# Shaping a Nanobody to Fit a Four-Helix Bundle

The target is a four-helix bundle protein from the Patescibacteria group, possibly one domain of a larger protein. The site in question spans helical surfaces and neighbouring loops, with both nonpolar and charged side chains.

Target sequence: MNNSKITLFTDLIVWRRAASSITSNIAEGFGRQTYKEKVQFYYLASGSLTELKNQLFIARDVGYLQPQSYNELNDQLETTHKLLNAFITKTKSFITNSKIKTNSKI

Starting nanobody sequence: QVQLQESGGGLVQAGGSLRLSCAASGNTRSIFLMGWYRQAPGKEREFVAGILMGRLNYADSVKGRFTISRDNAKNTVYLQMNSLKPEDTAVYYCAALSTETLDDYWGQGTQVTVSS

In silico complex, binder last:
Amino acid sequence: MNNSKITLFTDLIVWRRAASSITSNIAEGFGRQTYKEKVQFYYLASGSLTELKNQLFIARDVGYLQPQSYNELNDQLETTHKLLNAFITKTKSFITNSKIKTNSKI
Amino acid sequence: QVQLQESGGGLVQAGGSLRLSCAASGNTRSIFLMGWYRQAPGKEREFVAGILMGRLNYADSVKGRFTISRDNAKNTVYLQMNSLKPEDTAVYYCAALSTETLDDYWGQGTQVTVSS
Repeated sequence: MNNSKITLFTDLIVWRRAASSITSNIAEGFGRQTYKEKVQFYYLASGSLTELKNQLFIARDVGYLQPQSYNELNDQLETTHKLLNAFITKTKSFITNSKIKTNSKI
Repeated sequence: QVQLQESGGGLVQAGGSLRLSCAASGNTRSIFLMGWYRQAPGKEREFVAGILMGRLNYADSVKGRFTISRDNAKNTVYLQMNSLKPEDTAVYYCAALSTETLDDYWGQGTQVTVSS
């Protein structure tokens, strides 16, 4: 196996770990009972999204990703990031309103 | 609106297996996350397994024993639970998150009881 294949494999593993951290933190936060706990996990996912964007940018700059592949992956990340930010904003609004209503469900 | 219907819970001996099903109906086109959570008596609800952005996710406590899958034709997710332990005893809930409403949807829950 040449050095290019080894390096690409290593970059793919790091990318997969960051992507897993994003999805795991969203899933964990969704199940938490309080909106404050939910938001903590969603912010962890947001941090992992930022890290993954940086890793994709570096992979393109060092030549591990073709520009077209970078653009496709980055578009998916930007879409996911916008959804997560909207979800964070909505969840935070429930924290403000929870002083008026109960927030316990199932 | 999304409706979730769980089935497949019951009583099983330790070491045994169960398969839970969750059928989603209604406005299912925008479902972002679909998965399983559980709550044991006196404990907080915890994540078990889910499908989010096409990725399978598992809690550490169930990795290697539980498998989540989806029937592409039916908007149904399954949780295959193998090598069950008494610690897996809980009410299991199906849950979904919509990208359109950003609302969470929960099923009624199905009891799983694992006897030693």

Residues are numbered sequentially along each chain, not by an antibody scheme, and all mutations are in the nanobody, the binder. Nothing here is measured: structures and effects on binding are all computed. The starting design has no reliably predicted binding position.

## Design 1: Leu33Phe

Problem: What consequence does Leu33Phe have for predicted binding?

Solution: Predicted binding becomes weaker. Neither the starting design nor this version, with an aromatic ring in CDR1, docks convincingly, so contacts cannot explain the difference.

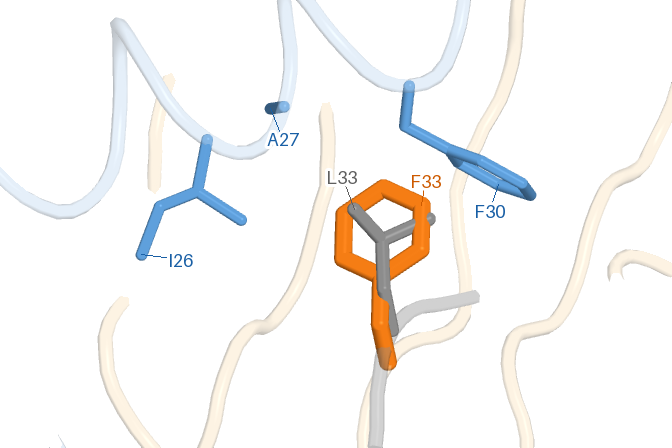
Leu33Phe near target Ile26, Ala27 and Phe30, with the old side chain gray, the new one orange and target residues blue. Each close-up shows one of several predicted models, with close polar atoms joined by dashes; only those that persist from model to model count as bonds in the text.

## Design 2: Asp104Glu

Problem: Is the Asp104Glu variant predicted to be the better binder?

Solution: Yes, far better. A well-defined complex appears, in which Glu104 of CDR3 lies against target Phe30 and forms a salt bridge with target Lys38. Glutamate keeps aspartate's charge but is one methylene longer, which probably lets it reach both partners. This becomes the best design so far.

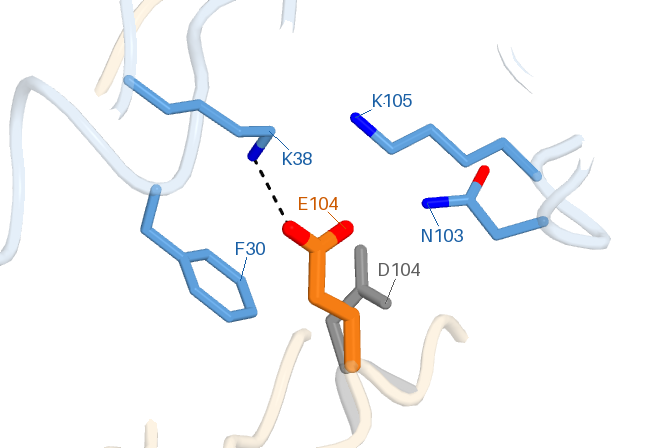
Asp104Glu with target Phe30 and Lys38.

## Design 3: Met53Leu/Asn57Thr

Problem: Suppose someone swaps in Met53Leu/Asn57Thr. Is that a predicted upgrade for binding?

Solution: No, more of a wash. In CDR2, Met53 touches target Ile22, Thr23 and Thr80, whereas the shorter leucine reaches only Thr80. Thr57 preserves asparagine's hydrogen bond to target Thr23. Neither mutation is kept.

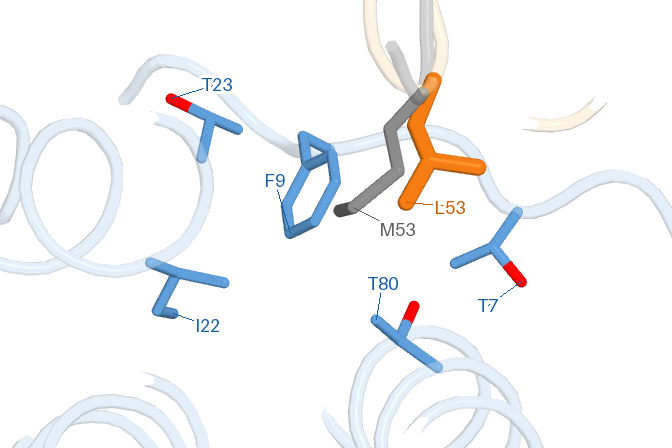
Met53Leu with target Ile22, Thr23 and Thr80.

## Design 4: Glu104Leu

Problem: Is the modelled interaction likely to be reinforced by Glu104Leu?

Solution: No, it is likely to be badly undermined. The model can no longer place the binder reliably. Leucine could in principle cover target Phe30 but cannot pair with target Lys38, suggesting that this position needs charge as well as reach.

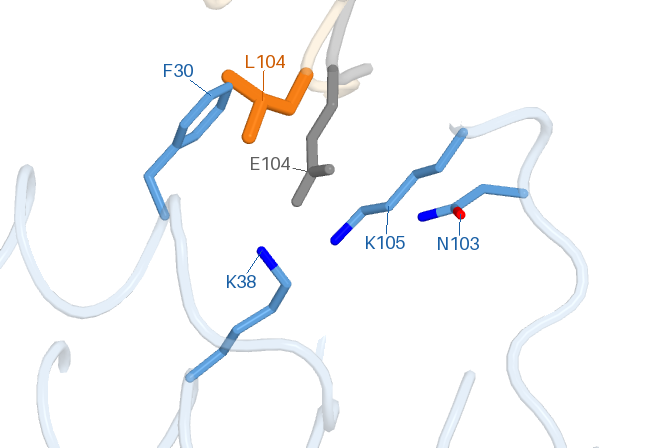
Glu104Leu laid onto the earlier design's pose, with target Phe30 and Lys38.

## Design 5: Arg29Ser

Problem: What does Arg29Ser do to predicted binding?

Solution: Essentially nothing. Neither arginine nor serine at this CDR1 position makes lasting contact with the target, which may be why size and charge matter so little. Arg29 stays.

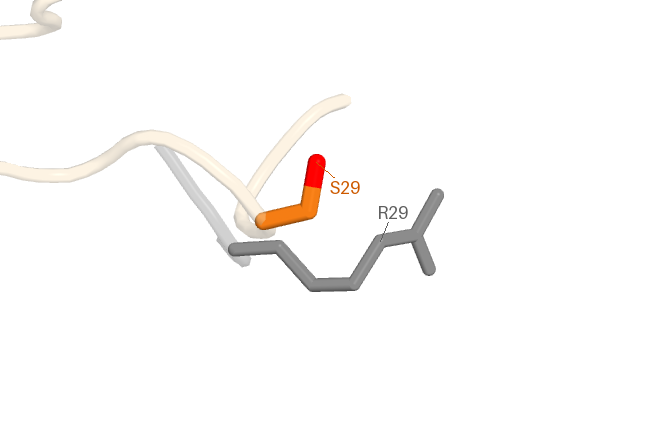
Arg29Ser, with no target residue close enough to draw.

## Design 6: Asn57Thr

Problem: Is Asn57Thr alone predicted to give a better binder?

Solution: No, a comparable one. Both small polar residues hydrogen-bond to target Thr23, while the packing moves from Thr23 to neighbouring Ser24. Either seems adequate here, and Asn57 is retained.

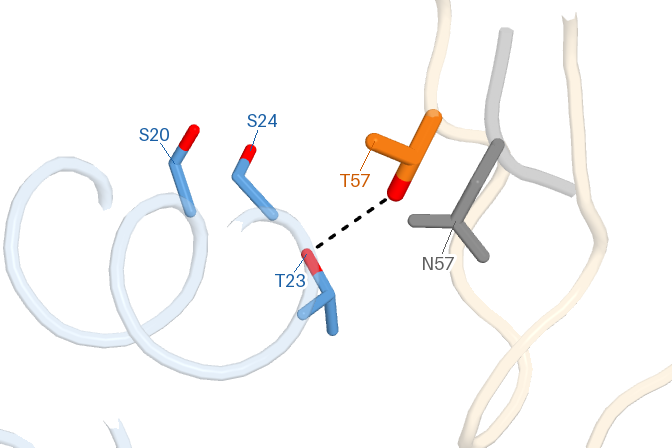
Asn57Thr with target Ser20, Thr23 and Ser24.

## Design 7: Leu102Gln

Problem: Would swapping in Leu102Gln upgrade predicted binding?

Solution: No, it is a downgrade. Leu102 in CDR3 rests on target Ala86, Phe87 and Lys90, and glutamine loses the Lys90 contact. Binder Phe32 and Leu33 pick up target Thr80 and Ala27, respectively, without making up the difference. A polar amide probably suits this largely nonpolar patch less well.

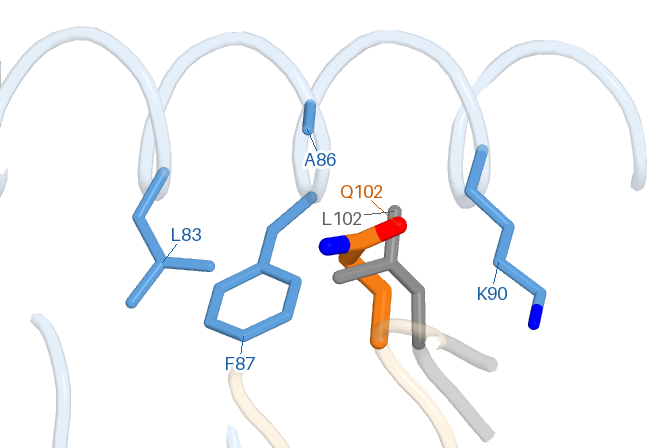
Leu102Gln with target Ala86, Phe87 and Lys90.

## Design 8: Leu97Val/Glu104Asp

Problem: Is Leu97Val/Glu104Asp likely to reinforce the modelled interaction?

Solution: No, it likely undermines it severely. Beforehand, Leu97 in CDR3 contacts target Phe30 and Phe87, and Glu104 engages Phe30 and Lys38. With both shortened, no dependable complex emerges. Returning to the starting aspartate could explain this by itself, so valine's effect is unknown.

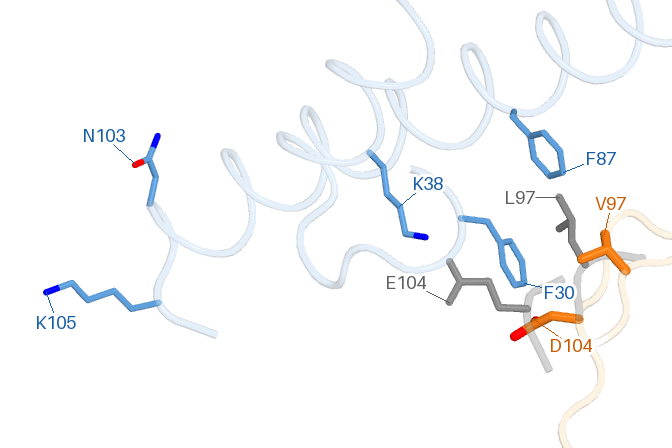
Leu97Val/Glu104Asp with target Phe30, Lys38 and Phe87.

## Design 9: Leu33Arg

Problem: What consequence does Leu33Arg have for predicted binding?

Solution: Predicted binding becomes much weaker. Leu33 sits against target Phe30, and with arginine the docking turns uncertain. Since phenylalanine also fares worse here, albeit in the starting design, the position seems to prefer a moderately sized aliphatic side chain.

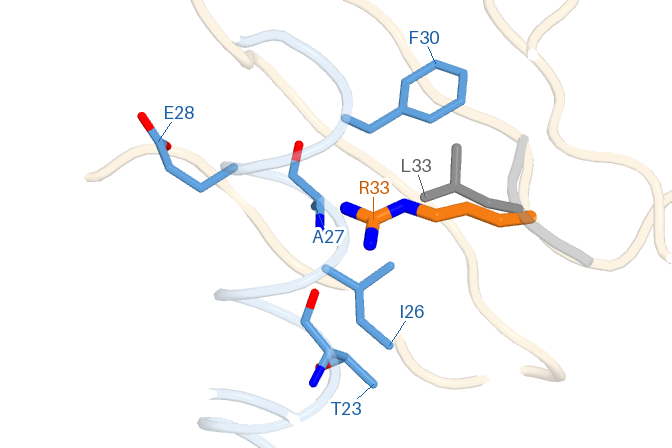
Leu33Arg laid onto the earlier design's pose, with target Ala27, Glu28 and Phe30.

## Design 10: Leu52Phe

Problem: Is the Leu52Phe variant predicted to bind better?

Solution: No, worse. Leu52 in CDR2 nestles against target Thr23 and Ile26. Phenylalanine keeps Thr23 but trades Ile26 for Ala27, so the ring may be too bulky to settle into the same spot on the helix.

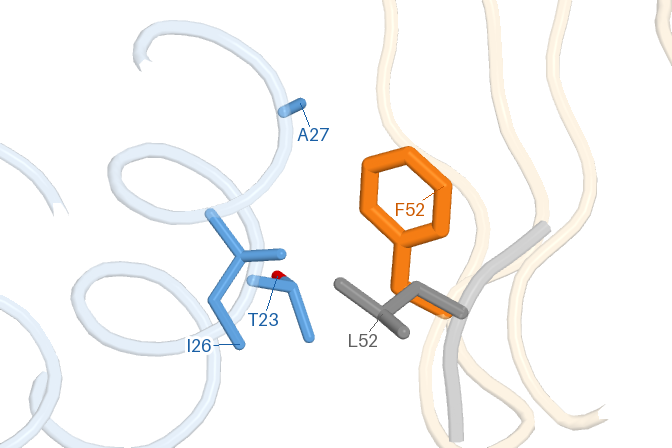
Leu52Phe with target Thr23, Ile26 and Ala27.

## Design 11: Thr101Glu/Glu104Tyr

Problem: Suppose Thr101Glu/Glu104Tyr is swapped into CDR3. Is that a predicted upgrade?

Solution: No, a large downgrade. In the best design so far, the backbone of Thr101 hydrogen-bonds to target Lys90 and Glu104 pairs with target Lys38. The variant has no trustworthy placement. Losing the charge at 104 is a plausible cause, but the two effects cannot be separated.

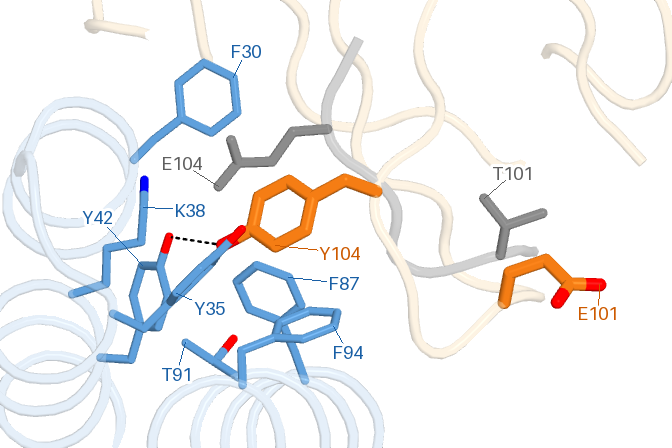
Thr101Glu/Glu104Tyr with target Phe30, Lys38, Tyr42 and Phe87.

## Design 12: Thr99Tyr

Problem: Is the modelled interaction likely to be strengthened by Thr99Tyr?

Solution: No, it is likely weakened. Threonine and tyrosine at this CDR3 position both touch target Leu83, so the large ring finds no new partner. The contacts do not explain the decline.

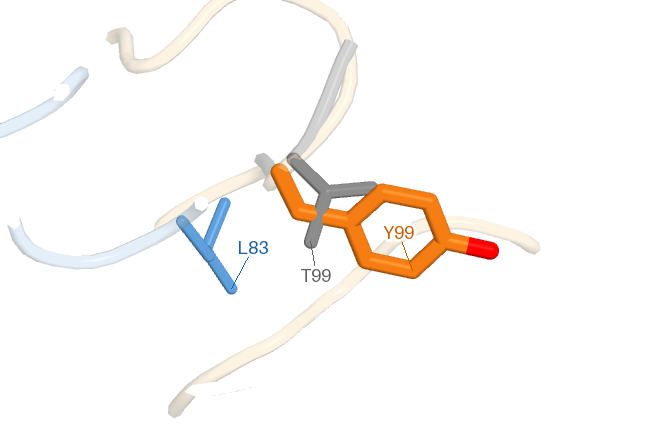
Thr99Tyr with target Leu83.

## Design 13: Leu102Lys

Problem: How does Leu102Lys affect predicted binding?

Solution: Predicted binding weakens. Lysine retains leucine's contacts with target Ala86, Phe87 and Lys90, and binder Leu33 gains target Ala27. Taken with the glutamine result, this suggests that the patch prefers a nonpolar side chain. A positive charge beside target Lys90 may add a further cost.

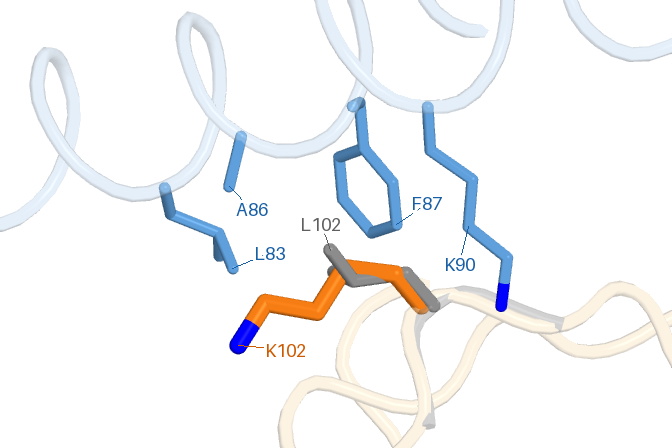
Leu102Lys with target Ala86, Phe87 and Lys90.

## Design 14: Asp103Trp

Problem: Is the Asp103Trp variant predicted to be the better binder?

Solution: No, far worse. Asp103 in CDR3 forms a salt bridge with target Lys90, which tryptophan replaces with packing against Lys90 and Phe94. Binder Asn57 gains hydrogen bonds to target Ser24, while framework Arg45 loses its bond to the backbone of target Gly31. The charge pair appears to be worth more than the added aromatic surface.

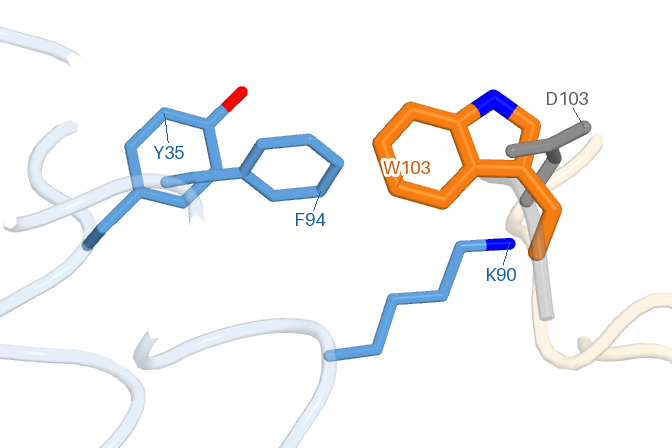
Asp103Trp with target Tyr35, Lys90 and Phe94.

## Design 15: Leu52Val

Problem: Would swapping in Leu52Val be an upgrade for predicted binding?

Solution: Yes, an upgrade. Valine keeps leucine's contacts with target Thr23 and Ile26, and binder Asn57 adds hydrogen bonds to the side chain and backbone of target Ser24. The smaller residue may let CDR2 sit closer to the helix, consistent with phenylalanine's poorer showing. Val52 joins Glu104 in the best design so far.

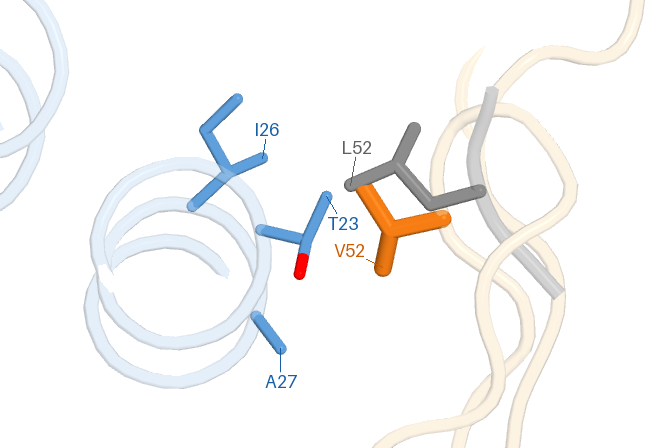
Leu52Val with target Thr23, Ile26 and Ala27.

## Design 16: Met53Leu/Leu97Ala

Problem: Is the modelled interaction likely to be reinforced by Met53Leu/Leu97Ala?

Solution: Yes, likely reinforced, and both mutations are kept. The binder shifts on the target. Where Met53 touches target Thr80, Leu53 meets target Ile6, Thr7, Leu8 and Thr23, and forms a backbone hydrogen bond with Leu8. Ala97 keeps target Phe30 but gives up Phe87, which binder Phe32 now contacts. Binder Ile31 and Arg45 gain backbone hydrogen bonds to target Ser4 and Gln33, respectively.

Alanine may make room for the shift, but neither mutation is tested alone, so the credit belongs to the pair.

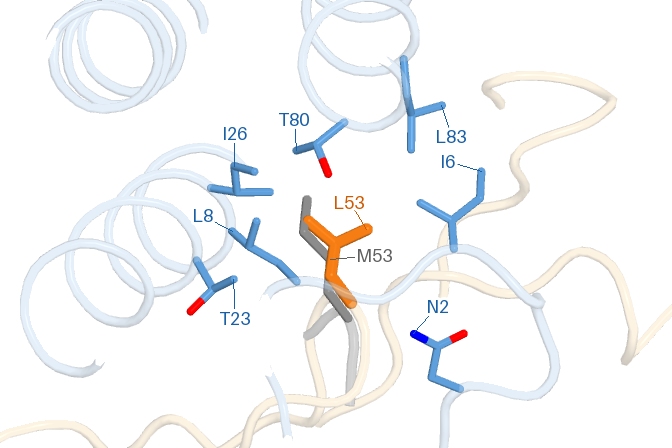
Met53Leu with target Ile6, Leu8, Thr23 and Thr80.

## What this target wants from a binder

The best design overall carries Leu52Val/Met53Leu/Leu97Ala/Asp104Glu. It is predicted to bind far better than the starting design, with a confidently modelled interface.

Final nanobody sequence: QVQLQESGGGLVQAGGSLRLSCAASGNTRSIFLMGWYRQAPGKEREFVAGIVLGRLNYADSVKGRFTISRDNAKNTVYLQMNSLKPEDTAVYYCAAASTETLDEYWGQGTQVTVSS

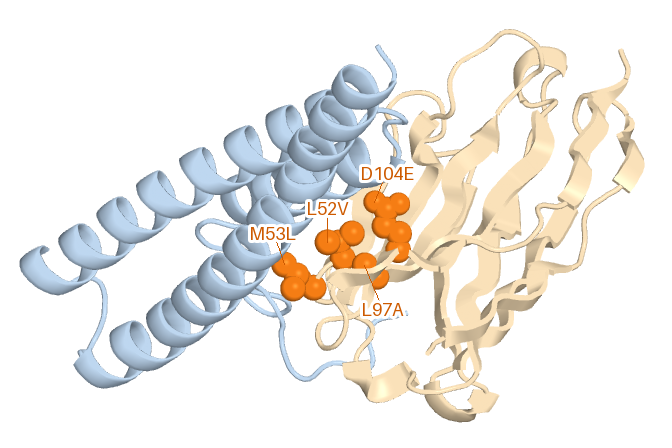
The final complex, with the target pale blue, the binder pale orange and side chains that differ from the start as orange spheres.

The predictions favor acidic CDR3 residues opposite the target's lysines: Glu104 for Lys38, where aspartate seems too short, and Asp103 for Lys90. They also favor nonpolar cover for the target's aromatic rings. Binder Leu33, Tyr37, Ala95, Ala97 and Trp106 gather around target Phe30, while binder Phe32 and Leu102 meet target Phe87.

In CDR2, the predictions favor a compact valine at 52 against target Thr23 and Ile26, and a small hydrogen-bonding residue at 57. Leu53, when accompanied by Ala97, engages the target's N-terminal loop. Binder Arg55 also hydrogen-bonds to that loop and to target Ser20, although its importance is untested.

The predictions argue against removing the acids at binder positions 103 and 104, putting polar or positive side chains at 102, placing arginine at 33, or adding aromatic bulk at 33, 52 or 99.